# Substitutions in a minibinder against muconolactone Delta-isomerase

The target is muconolactone Delta-isomerase from Mycobacteriaceae: MLFHVHMATHVPDTMDADTLADLQAKERAHGAPLQESGVWRHLWRVAGKFENISIFDVSGPDELHDILSELPLHPYMNVTVTALCHHPGSIRRDDES

The starting design is an 82-residue minibinder: SPLEEQKRKDQEYADRVFERGMEIALEEFQEALEEIARKLGGGEAEAATAAAEAAYGRSQQDIVENYPALKNMHRERRERQQ

The predicted pose of the binder on its target:
Amino acid sequence: MLFHVHMATHVPDTMDADTLADLQAKERAHGAPLQESGVWRHLWRVAGKFENISIFDVSGPDELHDILSELPLHPYMNVTVTALCHHPGSIRRDDES
Amino acid sequence: SPLEEQKRKDQEYADRVFERGMEIALEEFQEALEEIARKLGGGEAEAATAAAEAAYGRSQQDIVENYPALKNMHRERRERQQ
């Protein structure tokens, strides 16, 4: 099942720079296997913002919730999820999973 | 000016996040190479080294590409609180 996910990250002003760098490194390490496996299928920067738009390919909303909840920066994220299905007019097969 | 001082503080914060991120990426790469040297040899070691180099390069690119967004993050937070 495909899910569109918008993650907007806003850390508190009191978070020191080293802590943020450490969390980013942990998030990169946590997310890399998910991207390699195709579970985290697409990851895009929202231009000019500390936000991303992503597509996840998972078994359902419970798996997605577990993945998002385990992200190191999740406590500082506003997350919006939209369930997707195949569009009958699509001629590209990028959404085959 | 107070505005220029705040801009300098935002810049210094983003610079330190960048520097610390690069320190961590290098440490992770060095640890990967030490692990390879202890556990692998020959063609397996060569393949693992190439993978570690690629992962290090991706980490560096991620840190570089995050930098512009980090410079703006606290300014955007302050604007939302107005």
């Amino acid at each position: 099942m495909l899910f569109h996910v918008h993650m907007a990250t806003h850390v508190p002003d009191t978070m020191d720079a080293d802590t943020l760098a450490d969390l980013q490194a942990k998030e990169r390490a946590h997310g890399a296997p998910l991207q390699e496996s195709g579970v985290w299928r697409h990851l895009w920067r929202v231009a000019g913002k500390f936000e991303n738009i992503s597509i996840f390919d998972v078994s359902g909303p419970d798996e997605l919730h577990d993945i998002l909840s385990e992200l190191p920066l999740h406590p500082y994220m506003n997350v919006t999820v939209t369930a997707l299905c195949h569009h009958p007019g699509s001629i590209r097969r990028d959404d085959e999973s | 000016s107070p505005l220029e001082e705040q801009k300098r503080k935002d810049q210094e914060y983003a610079d330190r996040v960048f520097e610390r991120g690069m320190e961590i990426a290098l440490e992770e790469f060095q640890e990967a190479l030490e692990e390879i040297a202890r556990k692998l040899g020959g063609g397996e070691a060569e393949a693992a080294t190439a993978a570690a180099e690629a992962a290090y390069g991706r980490s560096q690119q991620d840190i570089v590409e995050n930098y512009p967004a980090l410079k703006n993050m606290h300014r955007e937070r302050r604007e939302r609180q107005q």

The site on the target includes a loop running from H10 to D16, a helix spanning A17 to R28, the strand residues T9 and R45, and a second loop carrying G48, K49 and F50. Binder helix 1 lies against the target helix, with binder Y13 and V17 covering target A17 and L20. Binder helix 2 reaches from target R28, past R45 and F50, to the H10 loop.

All structures and effects described here come from computation, and none from experiment. Each trial is compared with the working design, the best one found up to that point.

## Trial 1: V17W and R77E

Together, V17W and R77E are predicted to destabilize the complex severely. Binder V17 normally rests on target A17, L20 and A21, while binder R77 hydrogen bonds to the target's V11 backbone and forms a salt bridge with its D13. The variant has no reliable pose, so its contacts are unknown. Tryptophan may be too bulky for the valine's place, and glutamate would put a negative charge beside an aspartate. Either could be responsible, and the starting design is kept.

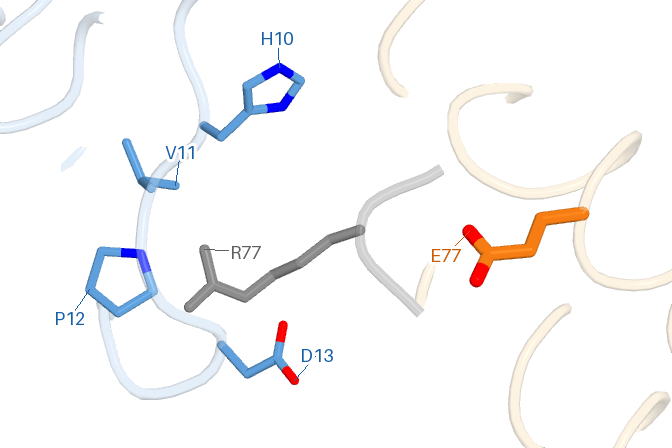
R77E near target H10, V11, P12 and D13, overlaid on the earlier pose, with the old side chain gray, the new one orange and target residues blue. Here and below, any dashes link polar atoms that lie close in one sampled model; the text follows the consensus of the predictions, so the two can differ.

## Trial 2: V17L, A69F and L70Y

The combination of V17L, A69F and L70Y is predicted to destabilize the complex greatly. All three enlarge binder side chains that already touch the target: V17 on its helix, A69 on its K49 and F50, and L70 on its F50. The variant cannot be placed with confidence. Crowding is a reasonable guess, though no single position can be blamed, and the set is dropped.

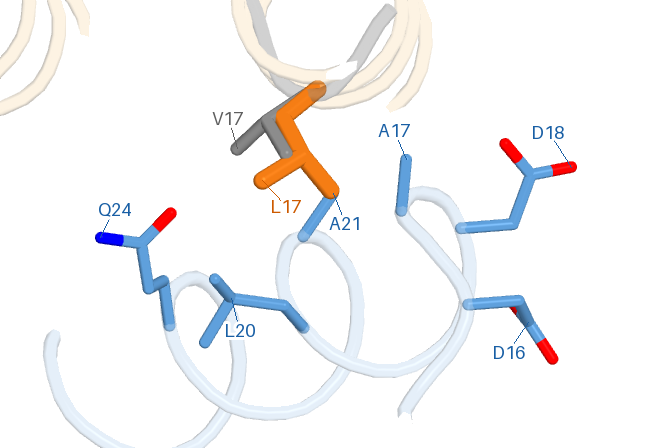
V17L superimposed on the earlier pose, with target D16, A17, D18, L20, A21 and Q24.

## Trial 3: D62I, I63L and N66Q

A large destabilization is predicted for D62I, I63L and N66Q. Isoleucine at binder position 62 still touches target R28 but cannot form the aspartate's salt bridge. The longer Q66 hydrogen bonds to target Q24, whereas N66 bonds to target R45. Binder position 63 only grazes R28 in either form, and binder R80 stops packing against target H10. Removing polar partners from both target arginines at once may be the cost. None of these changes is retained.

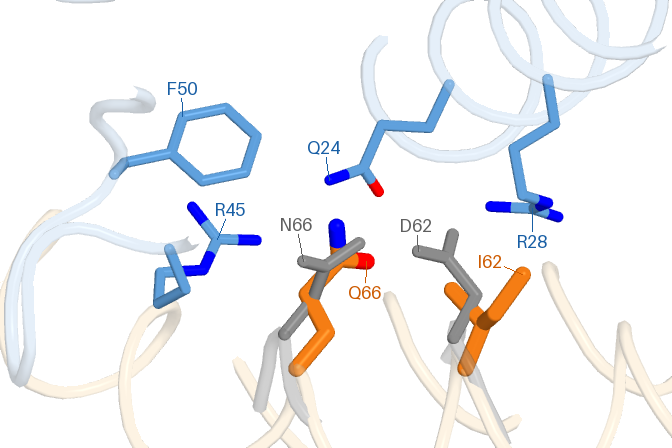
N66Q and D62I with target Q24, R28, R45 and F50.

## Trial 4: Y13F and S59A

Y13F with S59A is predicted to stabilize the complex. Each removes a hydroxyl group. Binder F13 loses the tyrosine's hydrogen bond to the target's M15 backbone but still packs against its D16, A17 and L20. Binder A59 likewise stays against target R28 without the serine's hydrogen bond. Binder R77 also loses its packing on target P12.

These losses do not explain the gain. A hydroxyl must shed water to enter an interface, so its bond may not repay that cost, and alanine also favors a helix more than serine does. Both substitutions enter the working design, with their separate effects unknown.

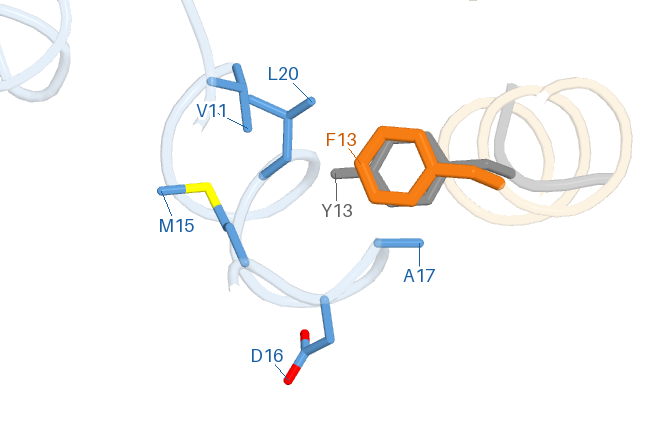
Y13F beside target V11, M15, D16, A17 and L20.

## Trial 5: G21I, A59E and R80N

With G21I, A59E and R80N, the complex is predicted to be much less stable. Binder G21 lies just within reach of target A21, A59 touches target R28, and R80 by now has no persistent partner. Glutamate near R28 looks complementary, but no dependable pose emerges to show such a pairing. Isoleucine might crowd the space that glycine leaves open, although the cause is unresolved. The working design stands.

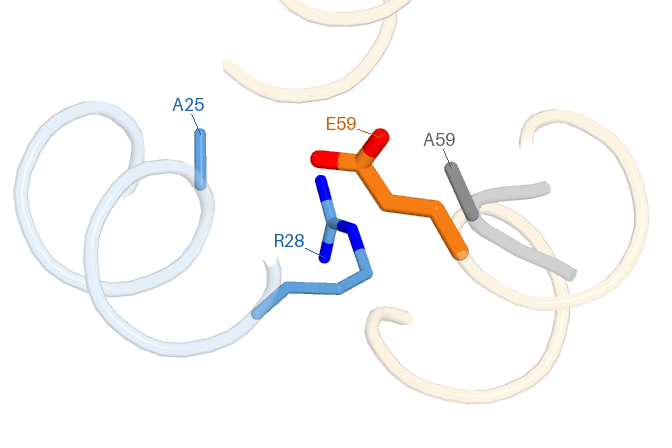
A59E near target A25 and R28, overlaid on the earlier pose.

## Trial 6: K71Q

K71Q is predicted to leave the stability of the complex essentially unchanged. Neither lysine nor glutamine at this position in binder helix 2 keeps contact with the target, so removing the charge breaks no direct interaction. K71 stays.

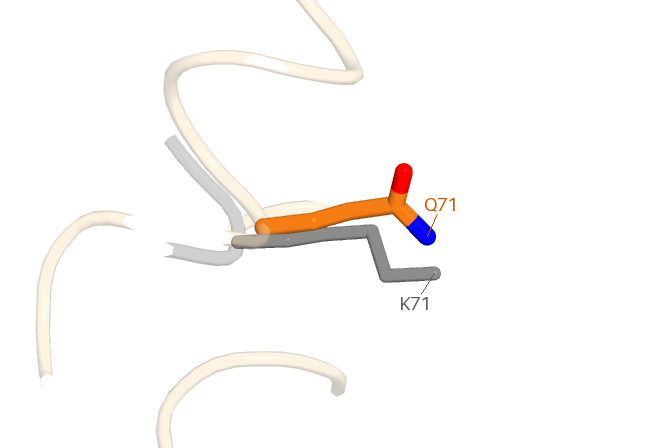
K71Q, with no target residue close enough to draw.

## Trial 7: M73Q

On its own, M73Q is predicted to stabilize the complex. Binder M73 makes nonpolar contact with target V11 and F50, whereas Q73 hydrogen bonds to the backbone of target T9 and V11. Glutamine has a similar reach to methionine, but its amide can both donate and accept hydrogen bonds, which probably suits this stretch of exposed backbone.

Nearby packing shifts too. Binder F13 gains contact with target V11, and binder L70 trades target F50 for V11 and L20. The benefit belongs to this single substitution, which is carried forward.

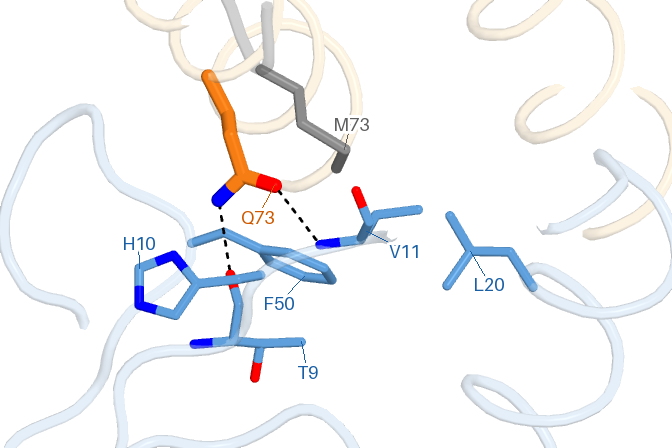
M73Q among target T9, H10, V11, L20 and F50.

## Trial 8: Q60V

The prediction for Q60V is a strong destabilization of the complex. Binder Q60 has no lasting contact with the target, and the variant yields no trustworthy pose, so contacts offer no explanation. Valine is less favorable in a helix than glutamine, but any effect on the binder's fold is conjecture. Q60 is retained.

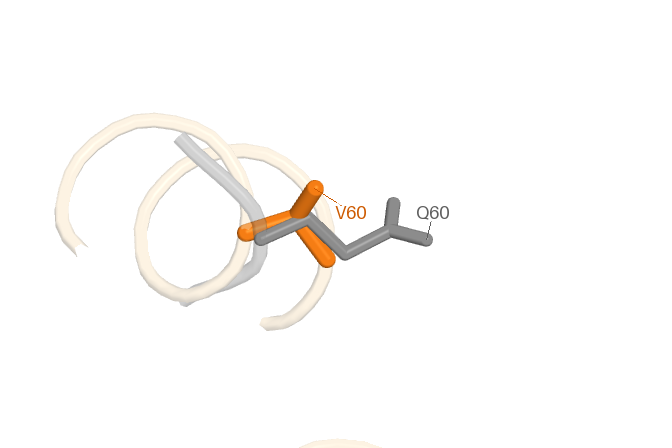
Q60V superimposed on the earlier pose, with no target residue near enough to show.

## Trial 9: K71Q

Repeated in the design that now carries Q73, K71Q is predicted to destabilize the complex sharply. Binder position 71 still makes no sustained contact, but its neighbor L70 loses its packing against target V11. That hardly accounts for so large an effect. The contrast with trial 6 suggests that a substitution's predicted effect can depend on the surrounding sequence. The lysine is kept.

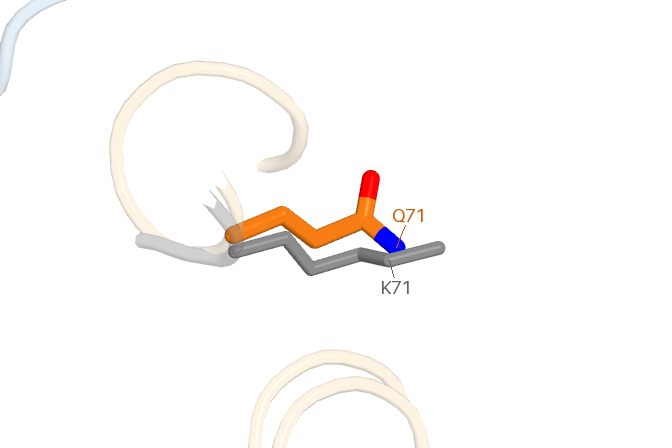
K71Q, with no target residue in drawing range.

## Trial 10: Q60V, Y67H and K71Q

Combining Q60V, Y67H and K71Q is predicted to destabilize the complex heavily. None of the original binder residues steadily touches the target, and the variant's placement is uncertain. Q60V and K71Q are each unfavorable alone in this same design, so the result says little about Y67H. All three are set aside.

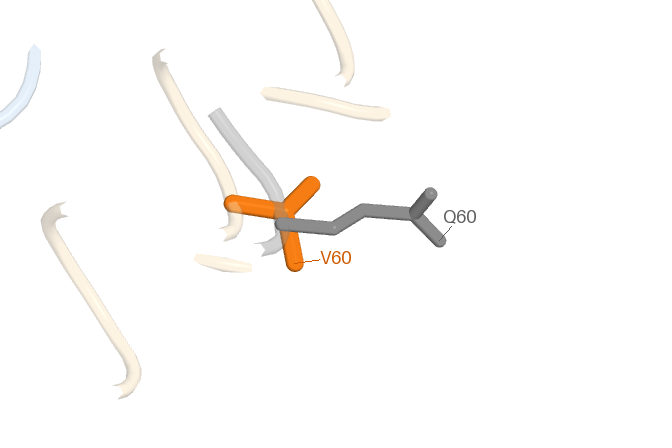
Q60V overlaid on the earlier pose, with no target residue close enough to appear.

## Trial 11: F29L, P68I and H74Q

F29L, P68I and H74Q together are predicted to stabilize the complex. None of these binder positions holds a steady target contact before or after the change, including H74, which hydrogen bonds to target D13 in the starting design. The differences appear elsewhere: binder E65 now packs against target R45 and binder N66 against target Q24, while binder L70 withdraws from target V11 and L20.

Proline lacks the backbone NH that a helix uses for hydrogen bonding, so replacing P68 may let helix 2 settle differently. That is an inference, and the credit cannot be divided. All three join the working design.

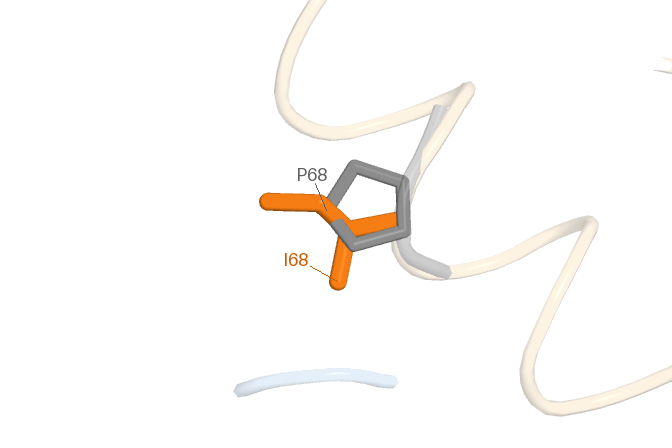
P68I, with no target residue near enough to draw.

## Trial 12: F13Y and I68E

A major loss of stability is predicted for F13Y with I68E. Binder F13 sits against target V11, M15, D16, A17 and L20, while binder I68 has no regular partner on the target. No convincing pose is found for the variant. The restored hydroxyl may suit this largely nonpolar patch poorly, in line with trial 4, but the new charge at position 68 could also matter. F13 and I68 remain.

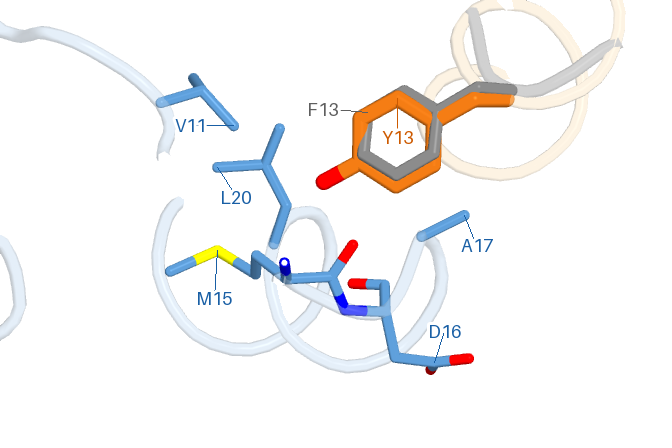
F13Y on the earlier pose, with target V11, M15, D16, A17 and L20.

## Trial 13: G21R, E65D and N66E

The set G21R, E65D and N66E is predicted to destabilize the complex drastically. In the working design, binder E65 lies against target R45, and binder N66 hydrogen bonds to that arginine while touching target Q24 and F50. The variant has no reliable pose. Shortening one side chain and lengthening its neighbor may spoil this fit, even though acids complement arginine. A long side chain in place of binder G21 could also crowd target A21. The set is discarded.

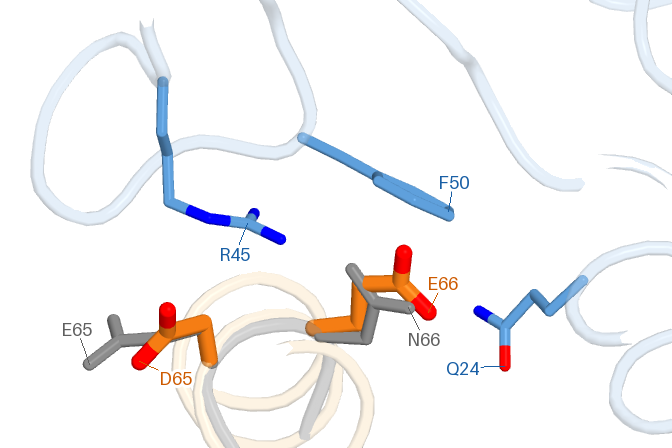
N66E and E65D overlaid on the earlier pose, near target Q24, R45 and F50.

## Trial 14: A25E

A25E is predicted to make little difference to the complex. Binder A25 only brushes target R28, and E25 forms a salt bridge with it. However, binder E28 loses its own salt bridge to that arginine. One partner seems simply to replace another, and A25 is kept.

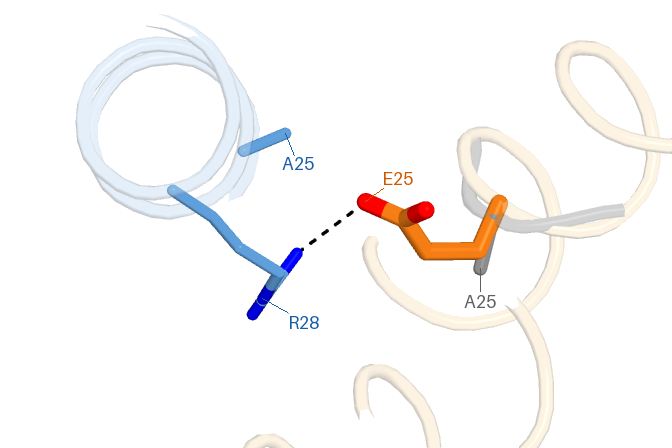
Binder substitution A25E with target A25 and R28.

## Trial 15: L26K, Q60V and Y67H

Predicted stability holds about level with L26K, Q60V and Y67H. These binder positions make no consistent target contact in either form, though binder I24 loses its packing against target A21. Q60V is tolerated in this setting, unlike in trials 8 and 10, so valine is not always harmful there. The contacts do not reveal why. The working design is unchanged.

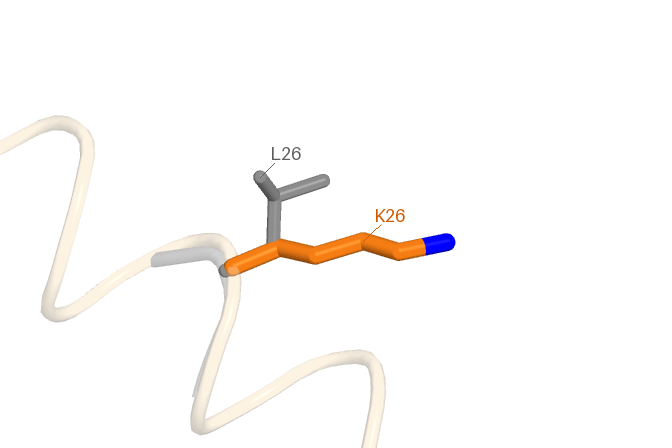
L26K, with no target residue close enough to show.

## Trial 16: A59W

A59W is predicted neither to stabilize nor to destabilize the complex appreciably. The tryptophan keeps the alanine's contact with target R28 and extends to target A25, while the salt bridge from binder E28 to target R28 disappears. There appears to be room for a large ring, but the added packing may only offset the lost pairing. A59 stays.

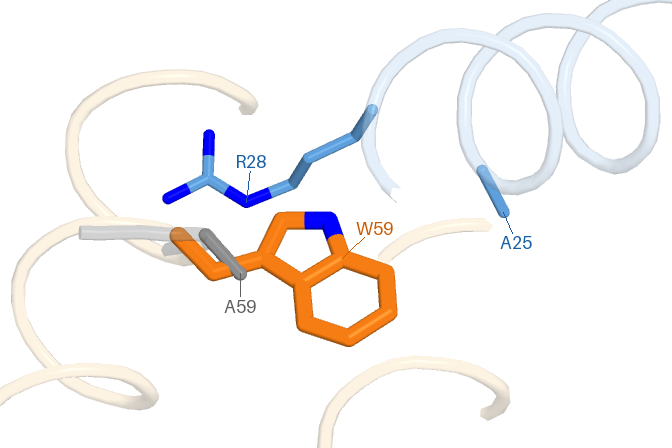
A59W against target A25 and R28.

## Trial 17: D62E

No clear change in stability is predicted for D62E. Binder D62 forms salt bridges with target R28 and R45, whereas the longer E62 merely packs against R28. The salt bridge between binder R77 and target D13 is lost as well. The contacts do not explain why this costs so little, but these pairings appear dispensable here. D62 is retained.

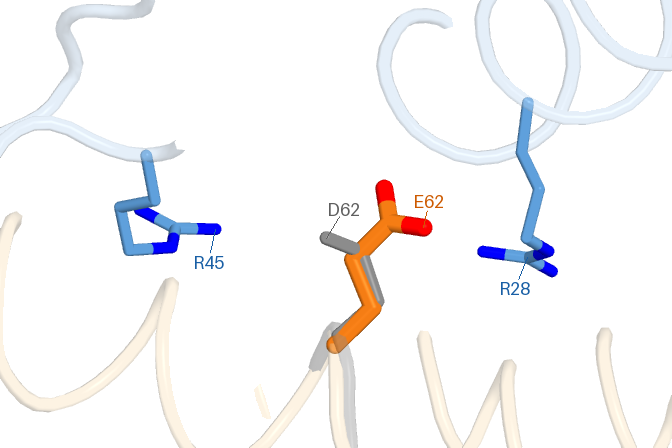
D62E with target R28 and R45.

## The resulting design

The best design overall comes from trial 11 and carries Y13F, F29L, S59A, P68I, M73Q and H74Q: SPLEEQKRKDQEFADRVFERGMEIALEELQEALEEIARKLGGGEAEAATAAAEAAYGRAQQDIVENYIALKNQQRERRERQQ

Its interface is modelled with confidence, and it is predicted to form a far more stable complex than the starting design.

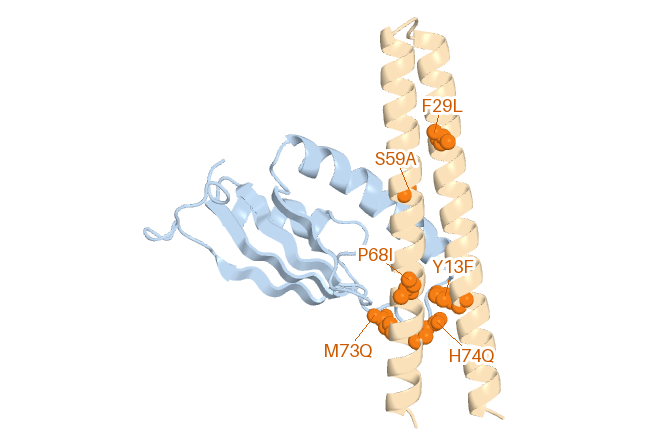
The whole final complex, with the target pale blue, the binder pale orange and side chains that differ from the start as orange spheres.

## What the target wants from a binder

Along binder helix 1, the predictions favor nonpolar side chains against the target's helix and adjoining loop: phenylalanine at position 13, a compact valine at 17 and isoleucine at 24. Binder R16, R20 and E28 add salt bridges with target D18, D22 and R28, respectively.

On helix 2, the clearest preference is for glutamine at position 73, whose amide meets the backbone of target T9 and V11. Binder R77 and N72 also bond to target backbone, at V11 and G48. Around target R28 and R45, the favored design places acidic D62 and E65 and the short amide N66, with a small A69 against target K49 and F50. Alanine suffices at binder position 59.

The predictions argue against enlarging binder positions 17, 21, 69 and 70, replacing N66, or putting an acid at 77, although each warning rests on combined substitutions. Extra contacts with target R28 or its neighbor A25 bring no predicted gain. Positions outside the interface also need care: the favored design has no proline at 68 and keeps Q60 and K71, where the effect of a change varies with the rest of the binder.